Designing a minibinder against a DUF1795 domain-containing protein

The target, a DUF1795 domain-containing protein from the Terrabacteria group: MGIPPTWRAIDMDPQTMNAAFKTMVDQNPTFGQAYSLEQLQTLIQQGIKVIAFDFGTPGRGLLTNLNVLHQALPSEMTADVFAQLASSQVEVQLKTNAPKVESARIGDLDGRRIRYEFPIQTANGQLNASFFQYVALKGKDAFVITFTTRTEDAETYRSTFDQIAANFSLQP

The starting binder, 69 residues in three helices: MKKKKEEIRFRKALKRIKIIALMGAYGKFSKKAQKILDEFESVDDKESIEKLDKIFKKFIKVFKNDEEE

Co-folded model of the target and the binder:
């Protein structure tokens, strides 16, 4: 996966993850305050395949990050249909306007992107976060790349998120 | 009958994606949030969509309001 130099991916291998997590906390105290090993293990168990953080994040309270979720679906559908349904769910479940569904490249796949905002609580208080979700489907398998950043940083990162998604490699 | 169960599984998957995205975005989530995720995952395709919606709303409230333990 091609990510920029200031980003660090978590080692997801169960045999080495504990040591890798400890090293990352030792080198980045802010990361250790925001995440625990138990919580990352929960995400892995839920189907998260990649977790990465931008340690060059310009603001405070939230490290800009990405995760990649694999979600099996009961039937095949296109990325466009999936994204339209996901957009409708954002409106209903988060009580916001339905995000516009835009075309986006995800590796060699014709995917879709939606973008929405949601307030979150951090160690430094409540902040408004922006979520950029890139969805690609391969048969019944949905792959969702979720980027999260502070809303005031969203335009700074938009091009970077598009580039990371476009260079992403979906491994079988 | 198959169509109804498939719809429930699909709607659960969509909500699950949002739950996991929020948990991944801010790793400092509470034991209460983890318990709500477990409750959500226990809902099978014999249950109602209304039950999934109710649990999802509980999760959103916990995550938004920084409730702990």
């Amino acid at each position: 996966m091609g990510i920029p130099p200031t980003w660090r991916a978590i080692d997801m291998d169960p045999q080495t993850m504990n040591a890798a997590f400890k090293t990352m906390v030792d080198q980045n105290p802010t990361f250790g305050q925001a995440y625990s090993l138990e919580q990352l293990q929960t995400l892995i168990q839920q189907g998260i395949k990649v977790i990465a953080f931008d340690f060059g994040t310009p603001g405070r309270g939230l490290l800009t990050n990405l995760n990649v979720l694999h979600q099996a679906l009961p039937s095949e559908m296109t990325a466009d249909v999936f994204a339209q349904l996901a957009s409708s769910q954002v409106e209903v479940q988060l009580k916001t306007n339905a995000p516009k569904v835009e075309s986006a490249r995800i590796g060699d796949l014709d995917g879709r992107r939606i973008r929405y905002e949601f307030p979150i609580q951090t160690a430094n208080g409540q902040l408004n976060a922006s979520f950029f979700q890139y969805v690609a489907l391969k048969g019944k398998d949905a792959f969702v790349i979720t980027f999260t950043t502070r809303t005031e940083d969203a335009e700074t990162y938009r091009s970077t998120f598009d580039q990371i998604a476009a260079n992403f490699s979906l491994q079988p | 009958m198959k169509k109804k169960k498939e719809e429930i599984r699909f709607r659960k998957a969509l909500k699950r994606i949002k739950i996991i995205a929020l948990m991944g975005a801010y790793g400092k989530f509470s034991k209460k949030a983890q318990k709500i995720l477990d409750e959500f995952e226990s809902v099978d395709d014999k249950e109602s969509i209304e039950k999934l919606d109710k649990i999802f709303k509980k999760f959103i409230k916990v995550f938004k309001n920084d409730e702990e333990e």

The target site has a strand floor including Phe53, Leu69, Phe118 and Phe131, flanked by helical stretches carrying Gln39 to Gln46 and Phe82 to Leu94. The binder's first helix lies across it. All structures here, and all gains, losses and ties, are computed rather than measured. Each mutant is built on the reference, the best design so far, and compared with it. Replacements are always in the binder, and when made together they share the outcome.

1. Q: Is K18I+Y26L+E41D a predicted improvement or a regression?
A: An improvement, and it becomes the reference. In helix 1, Lys18 meets only target Gln89, whereas Ile18 also reaches Val90, Gln93 and Leu94, plausibly suiting this partly nonpolar patch. Leu26 gives up the tyrosine's packing on target Ile120, Gln121 and Thr122. In helix 2, Asp41 gains a hydrogen bond to target Gln46.

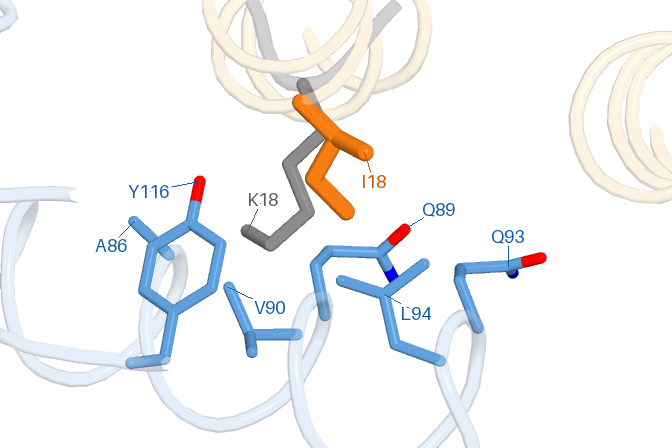
K18I near target Gln89, Val90, Gln93 and Leu94, with the old side chain gray, the new one orange and target residues blue. Only one of the repeated predictions is pictured each time, with dashes for its possible hydrogen bonds; the text follows the consensus of the predictions, so the two can differ.

2. Q: Is F29S+D41L+K64Y bad news for predicted binding?
A: Yes, it is. Ser29 loses the loop's packing on target Gln39, and the Leu41 side chain cannot hydrogen-bond to target Gln46. These losses may outweigh Tyr64, in helix 3, adding target Pro119 to its Phe118 contact.

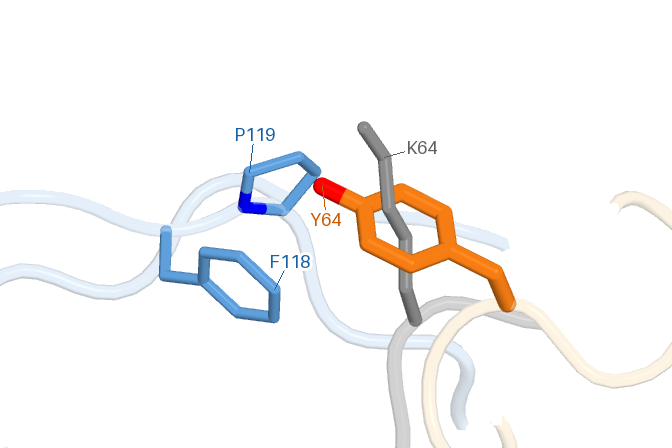
K64Y beside target Phe118 and Pro119.

3. Q: Does L14Y+M23E compromise predicted binding?
A: Yes, severely. Tyr14 hydrogen-bonds to target Gln133 but abandons Phe82 and Leu85, which leucine covers. Glu23 loses methionine's backbone hydrogen bond to target Gln39 and puts a charge against Leu43. Both helix 1 positions seem ill suited to polar groups.

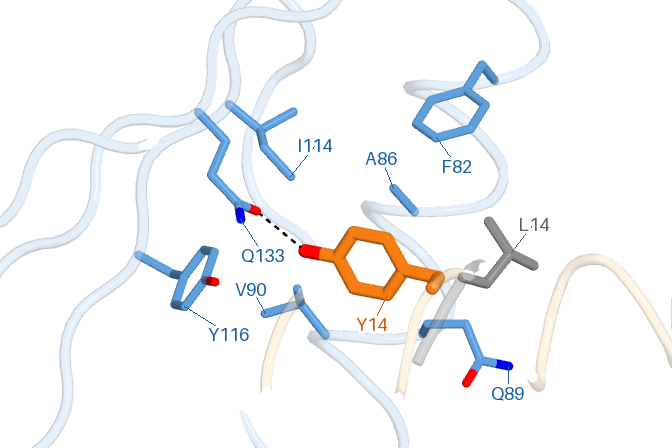
L14Y among target Phe82, Ala86, Gln89, Val90 and Gln133.

4. Q: Is F10Y+A25W predicted to improve on the reference?
A: No, it is a long step backward. Tyr10 hydrogen-bonds to target Ser75 but leaves Phe82 and Leu85. Trp25 trades alanine's contact with target Phe131 for Phe53, Leu62 and Asn65, possibly crowding the floor.

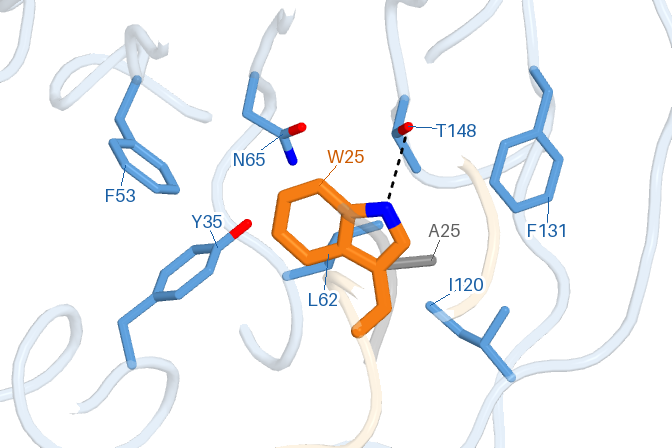
A25W among target Phe53, Leu62, Asn65, Ile120 and Phe131.

5. Q: Is R9Y+K28D a predicted gain or a loss?
A: Neither; it performs on par, and the reference stays. Tyr9 keeps arginine's packing on target Pro74 and adds a hydrogen bond to the Ala72 backbone. Asp28 swaps lysine's faint contacts with target Gln33 and Ala34 for Ala123, so little seems to be at stake.

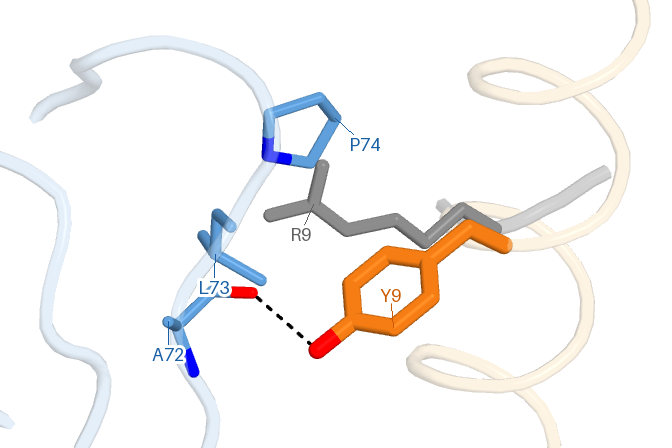
R9Y beside target Ala72, Leu73 and Pro74.

6. Q: Does E6W+R9V+I20W spell trouble for predicted binding?
A: Yes, it does. Positions 6 and 9 still touch target Pro74, Trp6 adds Ser75, and Trp20 adds target Gln46 to isoleucine's contacts. However, binder Arg16 loses packing on target Gln46 and Leu69, perhaps displaced by the bulky ring one turn away.

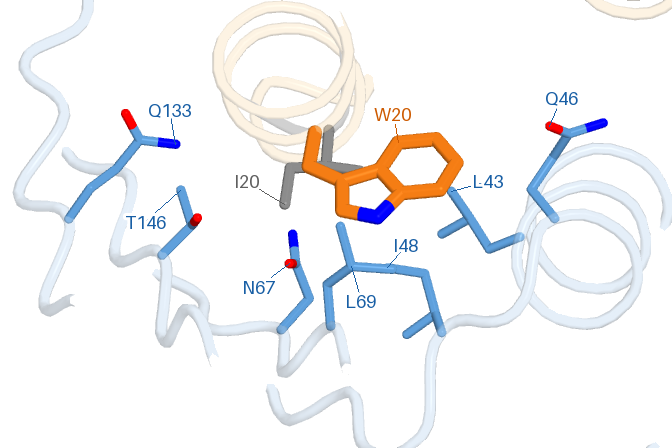
I20W near target Gln46, Ile48, Asn67 and Leu69.

7. Q: Does M23L+L37Q weaken predicted binding?
A: Yes, it weakens it. Leu23 keeps target Leu43 but loses Thr42 and the backbone hydrogen bond to Gln39. In helix 2, Gln37 only grazes target Gln46, which leucine rests against. Thinner cover of this target helix is a likely cause.

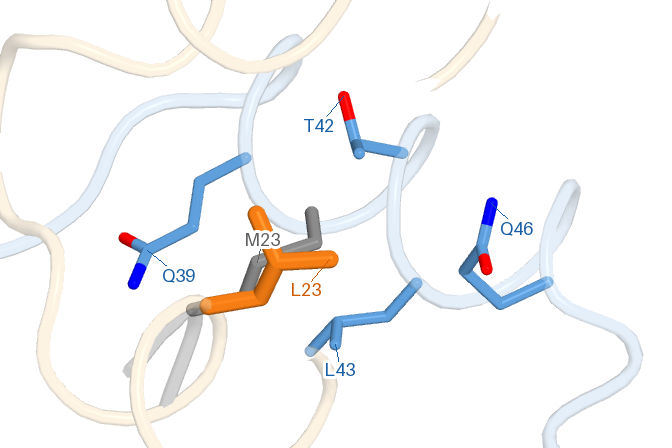
M23L beside target Gln39, Thr42, Leu43 and Gln46.

8. Q: Is G24S+F29W expected to beat the reference?
A: No, it falls behind. Ser24 gains a hydrogen bond to target Asn67 but loses glycine's backbone bond to Tyr35. Trp29 extends the loop's packing from target Gln39 to Thr42 and Leu43. The lost bond may matter, as may contacts lost by binder Arg16 and Ile17.

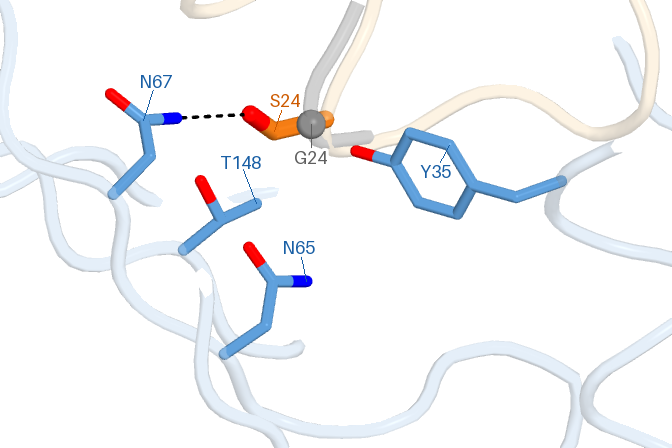
G24S among target Tyr35, Asn65 and Asn67.

9. Q: Is G24M+A25L+F56K a predicted advance or a setback?
A: A large setback. Met24 trades the hydrogen bond to target Asn65 for packing on Leu43, Phe53 and Asn65. Leu25 adds target Leu62, Phe118 and Ala129, while Lys56 in helix 3 still meets target Gln93. Crowding or the lost aromatic ring could be responsible; the contacts do not decide.

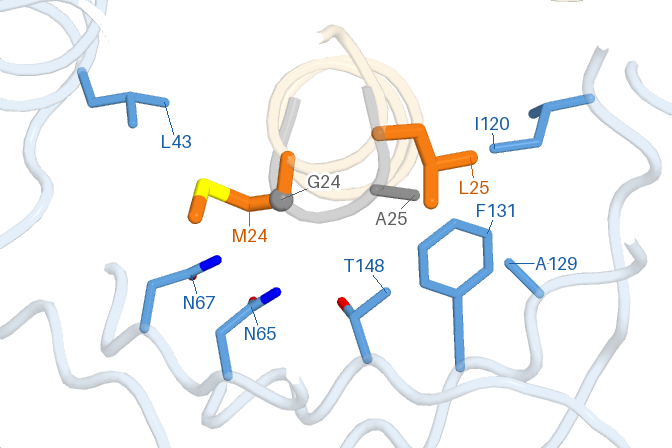
A25L and G24M near target Leu43, Asn65, Ile120 and Phe131.

10. Q: Is L14Q+A21K bad news for modelled binding?
A: Yes, very bad, and the binder cannot be placed reliably. In the reference, Leu14 sits on target Phe82 and Leu85, and Ala21 on target Phe131. Burying an amide and a charge on these greasy surfaces is probably costly.

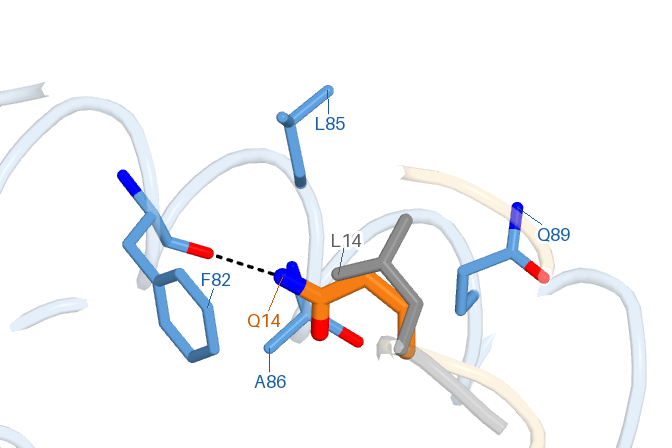
L14Q with target Phe82, Leu85, Ala86 and Gln89.

11. Q: Does K28R+D41S+D53P compromise predicted binding?
A: Yes, greatly, and no trustworthy pose emerges to show new contacts. The replacements alter the lightly engaged Lys28 and remove Asp41, the partner of target Gln46. Binder Asp53 has no lasting target contact, but proline there may disrupt helix 3.

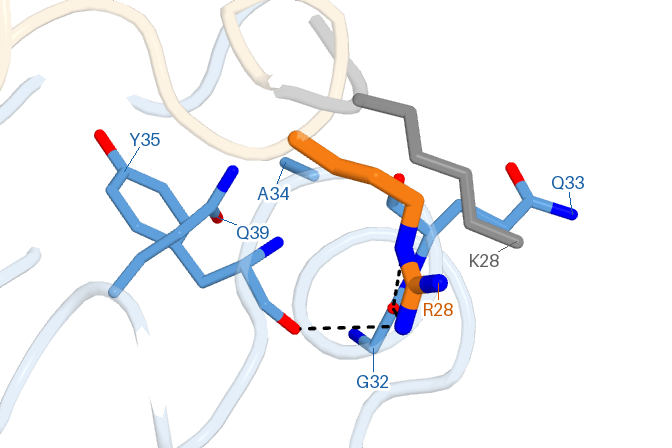
K28R with target Gly32, Gln33, Ala34, Tyr35 and Gln39.

12. Q: Is K15E+G24M predicted to improve on the reference?
A: Yes, and it becomes the new reference. Position 15 moves its hydrogen bond from target Gln89 to Gln93. Met24 keeps the backbone bond to target Tyr35 and packs on Leu43, Phe53 and Asn65, apparently filling space that glycine leaves empty. This suggests that mutant 9 suffers from its other replacements or their combination with Met24.

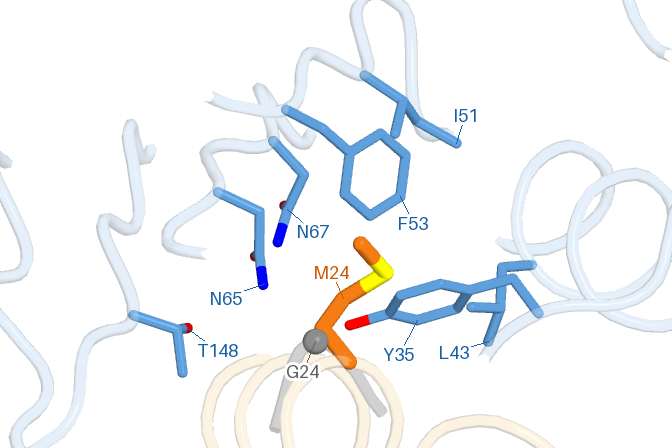
G24M among target Tyr35, Leu43, Phe53 and Asn65.

13. Q: Is E6A+I18T+L37K a predicted improvement or a regression?
A: A regression. Ala6 still touches target Pro74, but the smaller, more polar Thr18 keeps only target Leu94, losing Gln89 and Val90. Lys37 scarcely reaches target Gln46. Reduced nonpolar packing probably contributes.

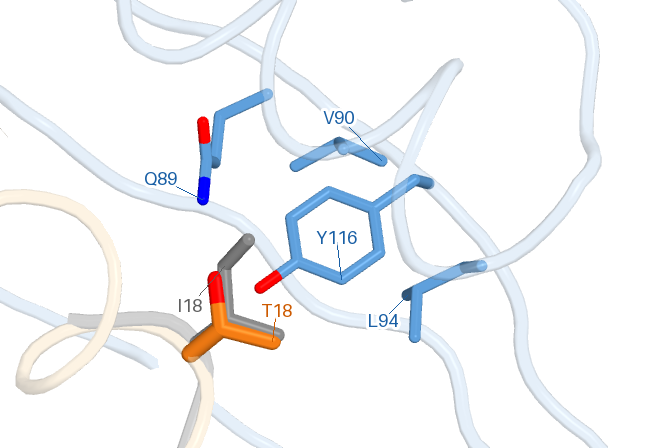
I18T near target Gln89, Val90 and Leu94.

14. Q: Does R16Y+G27A hurt predicted binding?
A: Yes, badly, and the binder shifts position. Arg16 hydrogen-bonds to target Gln46 and Gln71, whereas Tyr16 merely brushes Gln89 and Gln93. Ala27 loses the loop glycine's backbone bond to target Gln39. These polar links may hold helix 1 in register.

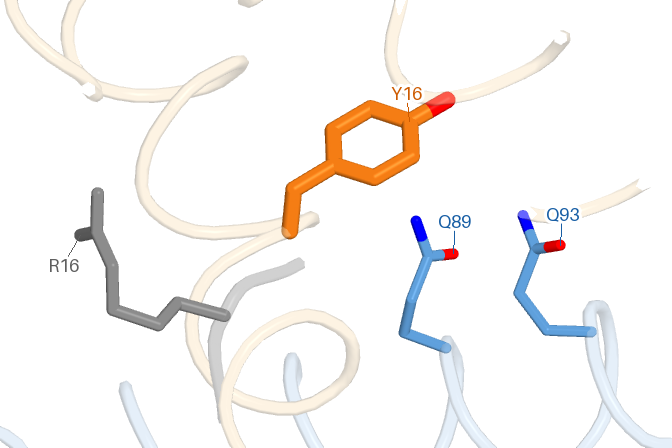
R16Y near target Gln89 and Gln93, with the old binder laid onto the new pose.

15. Q: Does R11T+K28Y compromise predicted binding?
A: Yes, it does. Thr11 largely loses arginine's contact with target Gln89. In the current reference, Lys28 lies along target Gln33 to Ser36 and hydrogen-bonds to Gly32, Ala34 and Gln39; Tyr28 keeps only the Ala34 backbone bond. Position 28 seems to have more to lose than in mutant 5.

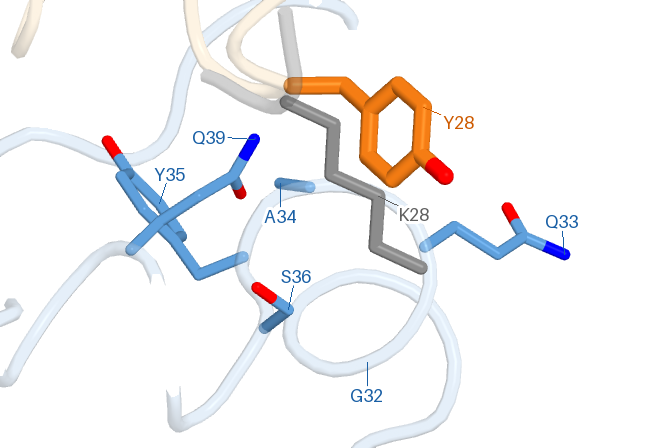
K28Y along target Gly32 to Ser36 and Gln39.

16. Q: Is I20V+L26W expected to beat the reference?
A: Yes, and both replacements are carried forward. Val20 retains isoleucine's packing on target Gln46 and Ile48, while Trp26 only skims target Ile120, which leucine packs against, and Gln121. These contacts do not explain the gain, though the binder's loop gains contacts with target Gln39 and Leu43.

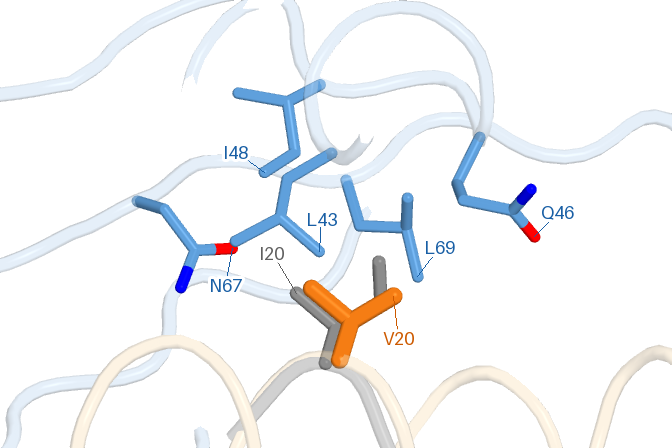
I20V near target Gln46, Ile48 and Leu69.

17. Q: Is E15Y+A25M a predicted gain or a loss?
A: A loss. Tyr15 packs on target Gln93 without glutamate's hydrogen bond. Met25 exchanges target Phe131 for Phe118, again hinting that the floor accommodates alanine more easily than a long side chain.

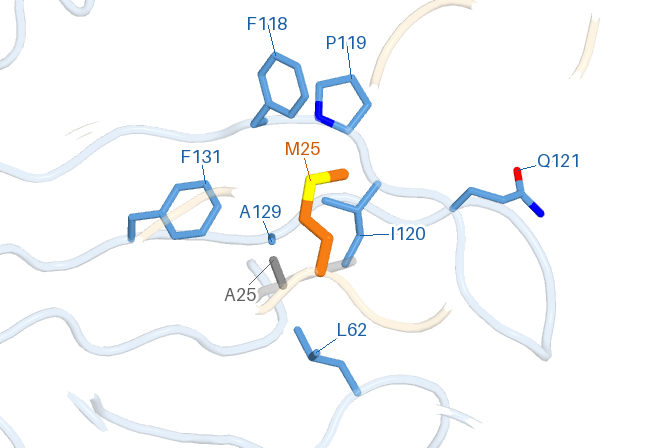
A25M among target Phe118, Ile120 and Phe131.

18. Q: Is A21P+A25L+N65E bad news for predicted binding?
A: Yes, it is. Pro21 adds target Thr146 and Leu25 adds target Phe118, while binder position 65 remains out of steady contact. Proline may distort helix 1, and leucine may crowd the floor. Binder Glu15 also loses its bond to target Gln93.

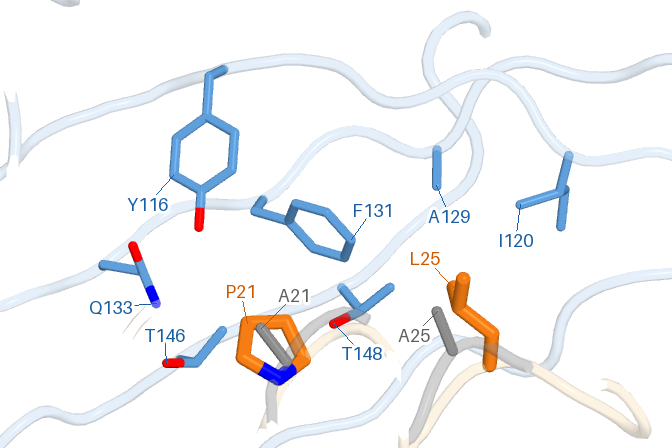
A25L and A21P near target Ile120, Phe131 and Thr146.

The best design is mutant 16, which carries K15E+K18I+I20V+G24M+Y26W+E41D relative to the start. It is predicted to bind far better than the starting binder, with a confidently modelled interface.

Its sequence: MKKKKEEIRFRKALERIIIVALMMAWGKFSKKAQKILDEFDSVDDKESIEKLDKIFKKFIKVFKNDEEE

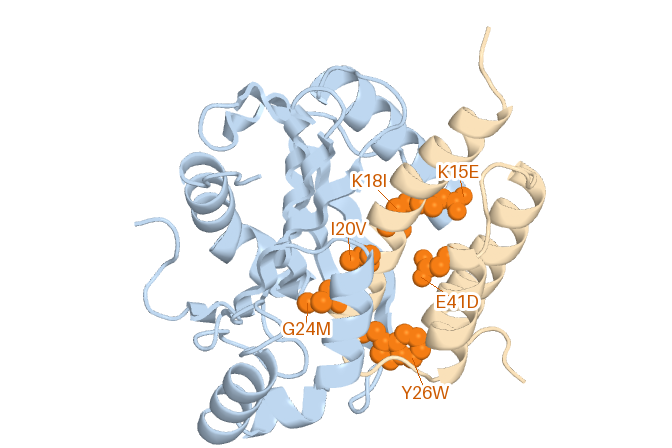
The final complex, target pale blue and binder pale orange, with side chains that differ from the start as orange spheres.

What does this target want? The predictions favor a nonpolar face on binder helix 1: Phe10 against target Leu73 to Met77, Leu14 and Ile17 against Phe82, Ile18 against Val90 and Leu94, and Leu22 against Phe118 and Phe131. They favor compact side chains at binder positions 20, 21 and 25, and methionines at 23 and 24, facing target Leu43 and, for Met24, Phe53.

Around this core, they favor hydrogen-bonding partners for the target's glutamines: Arg16 for Gln46 and Gln71, Asp41 for Gln46, and Glu15 for Gln93. Binder Lys28 and Phe29 hold the target stretch from Gly32 to Leu43, Leu37 covers target Gln46, and helix 3 adds packing on target Leu94 and Phe118.

The predictions argue against polar groups on the nonpolar face, enlarging Ala25, putting proline inside a helix and removing Arg16. Since every mutant combines replacements, these are trends rather than isolated effects, and extra contacts alone do not guarantee better predicted binding.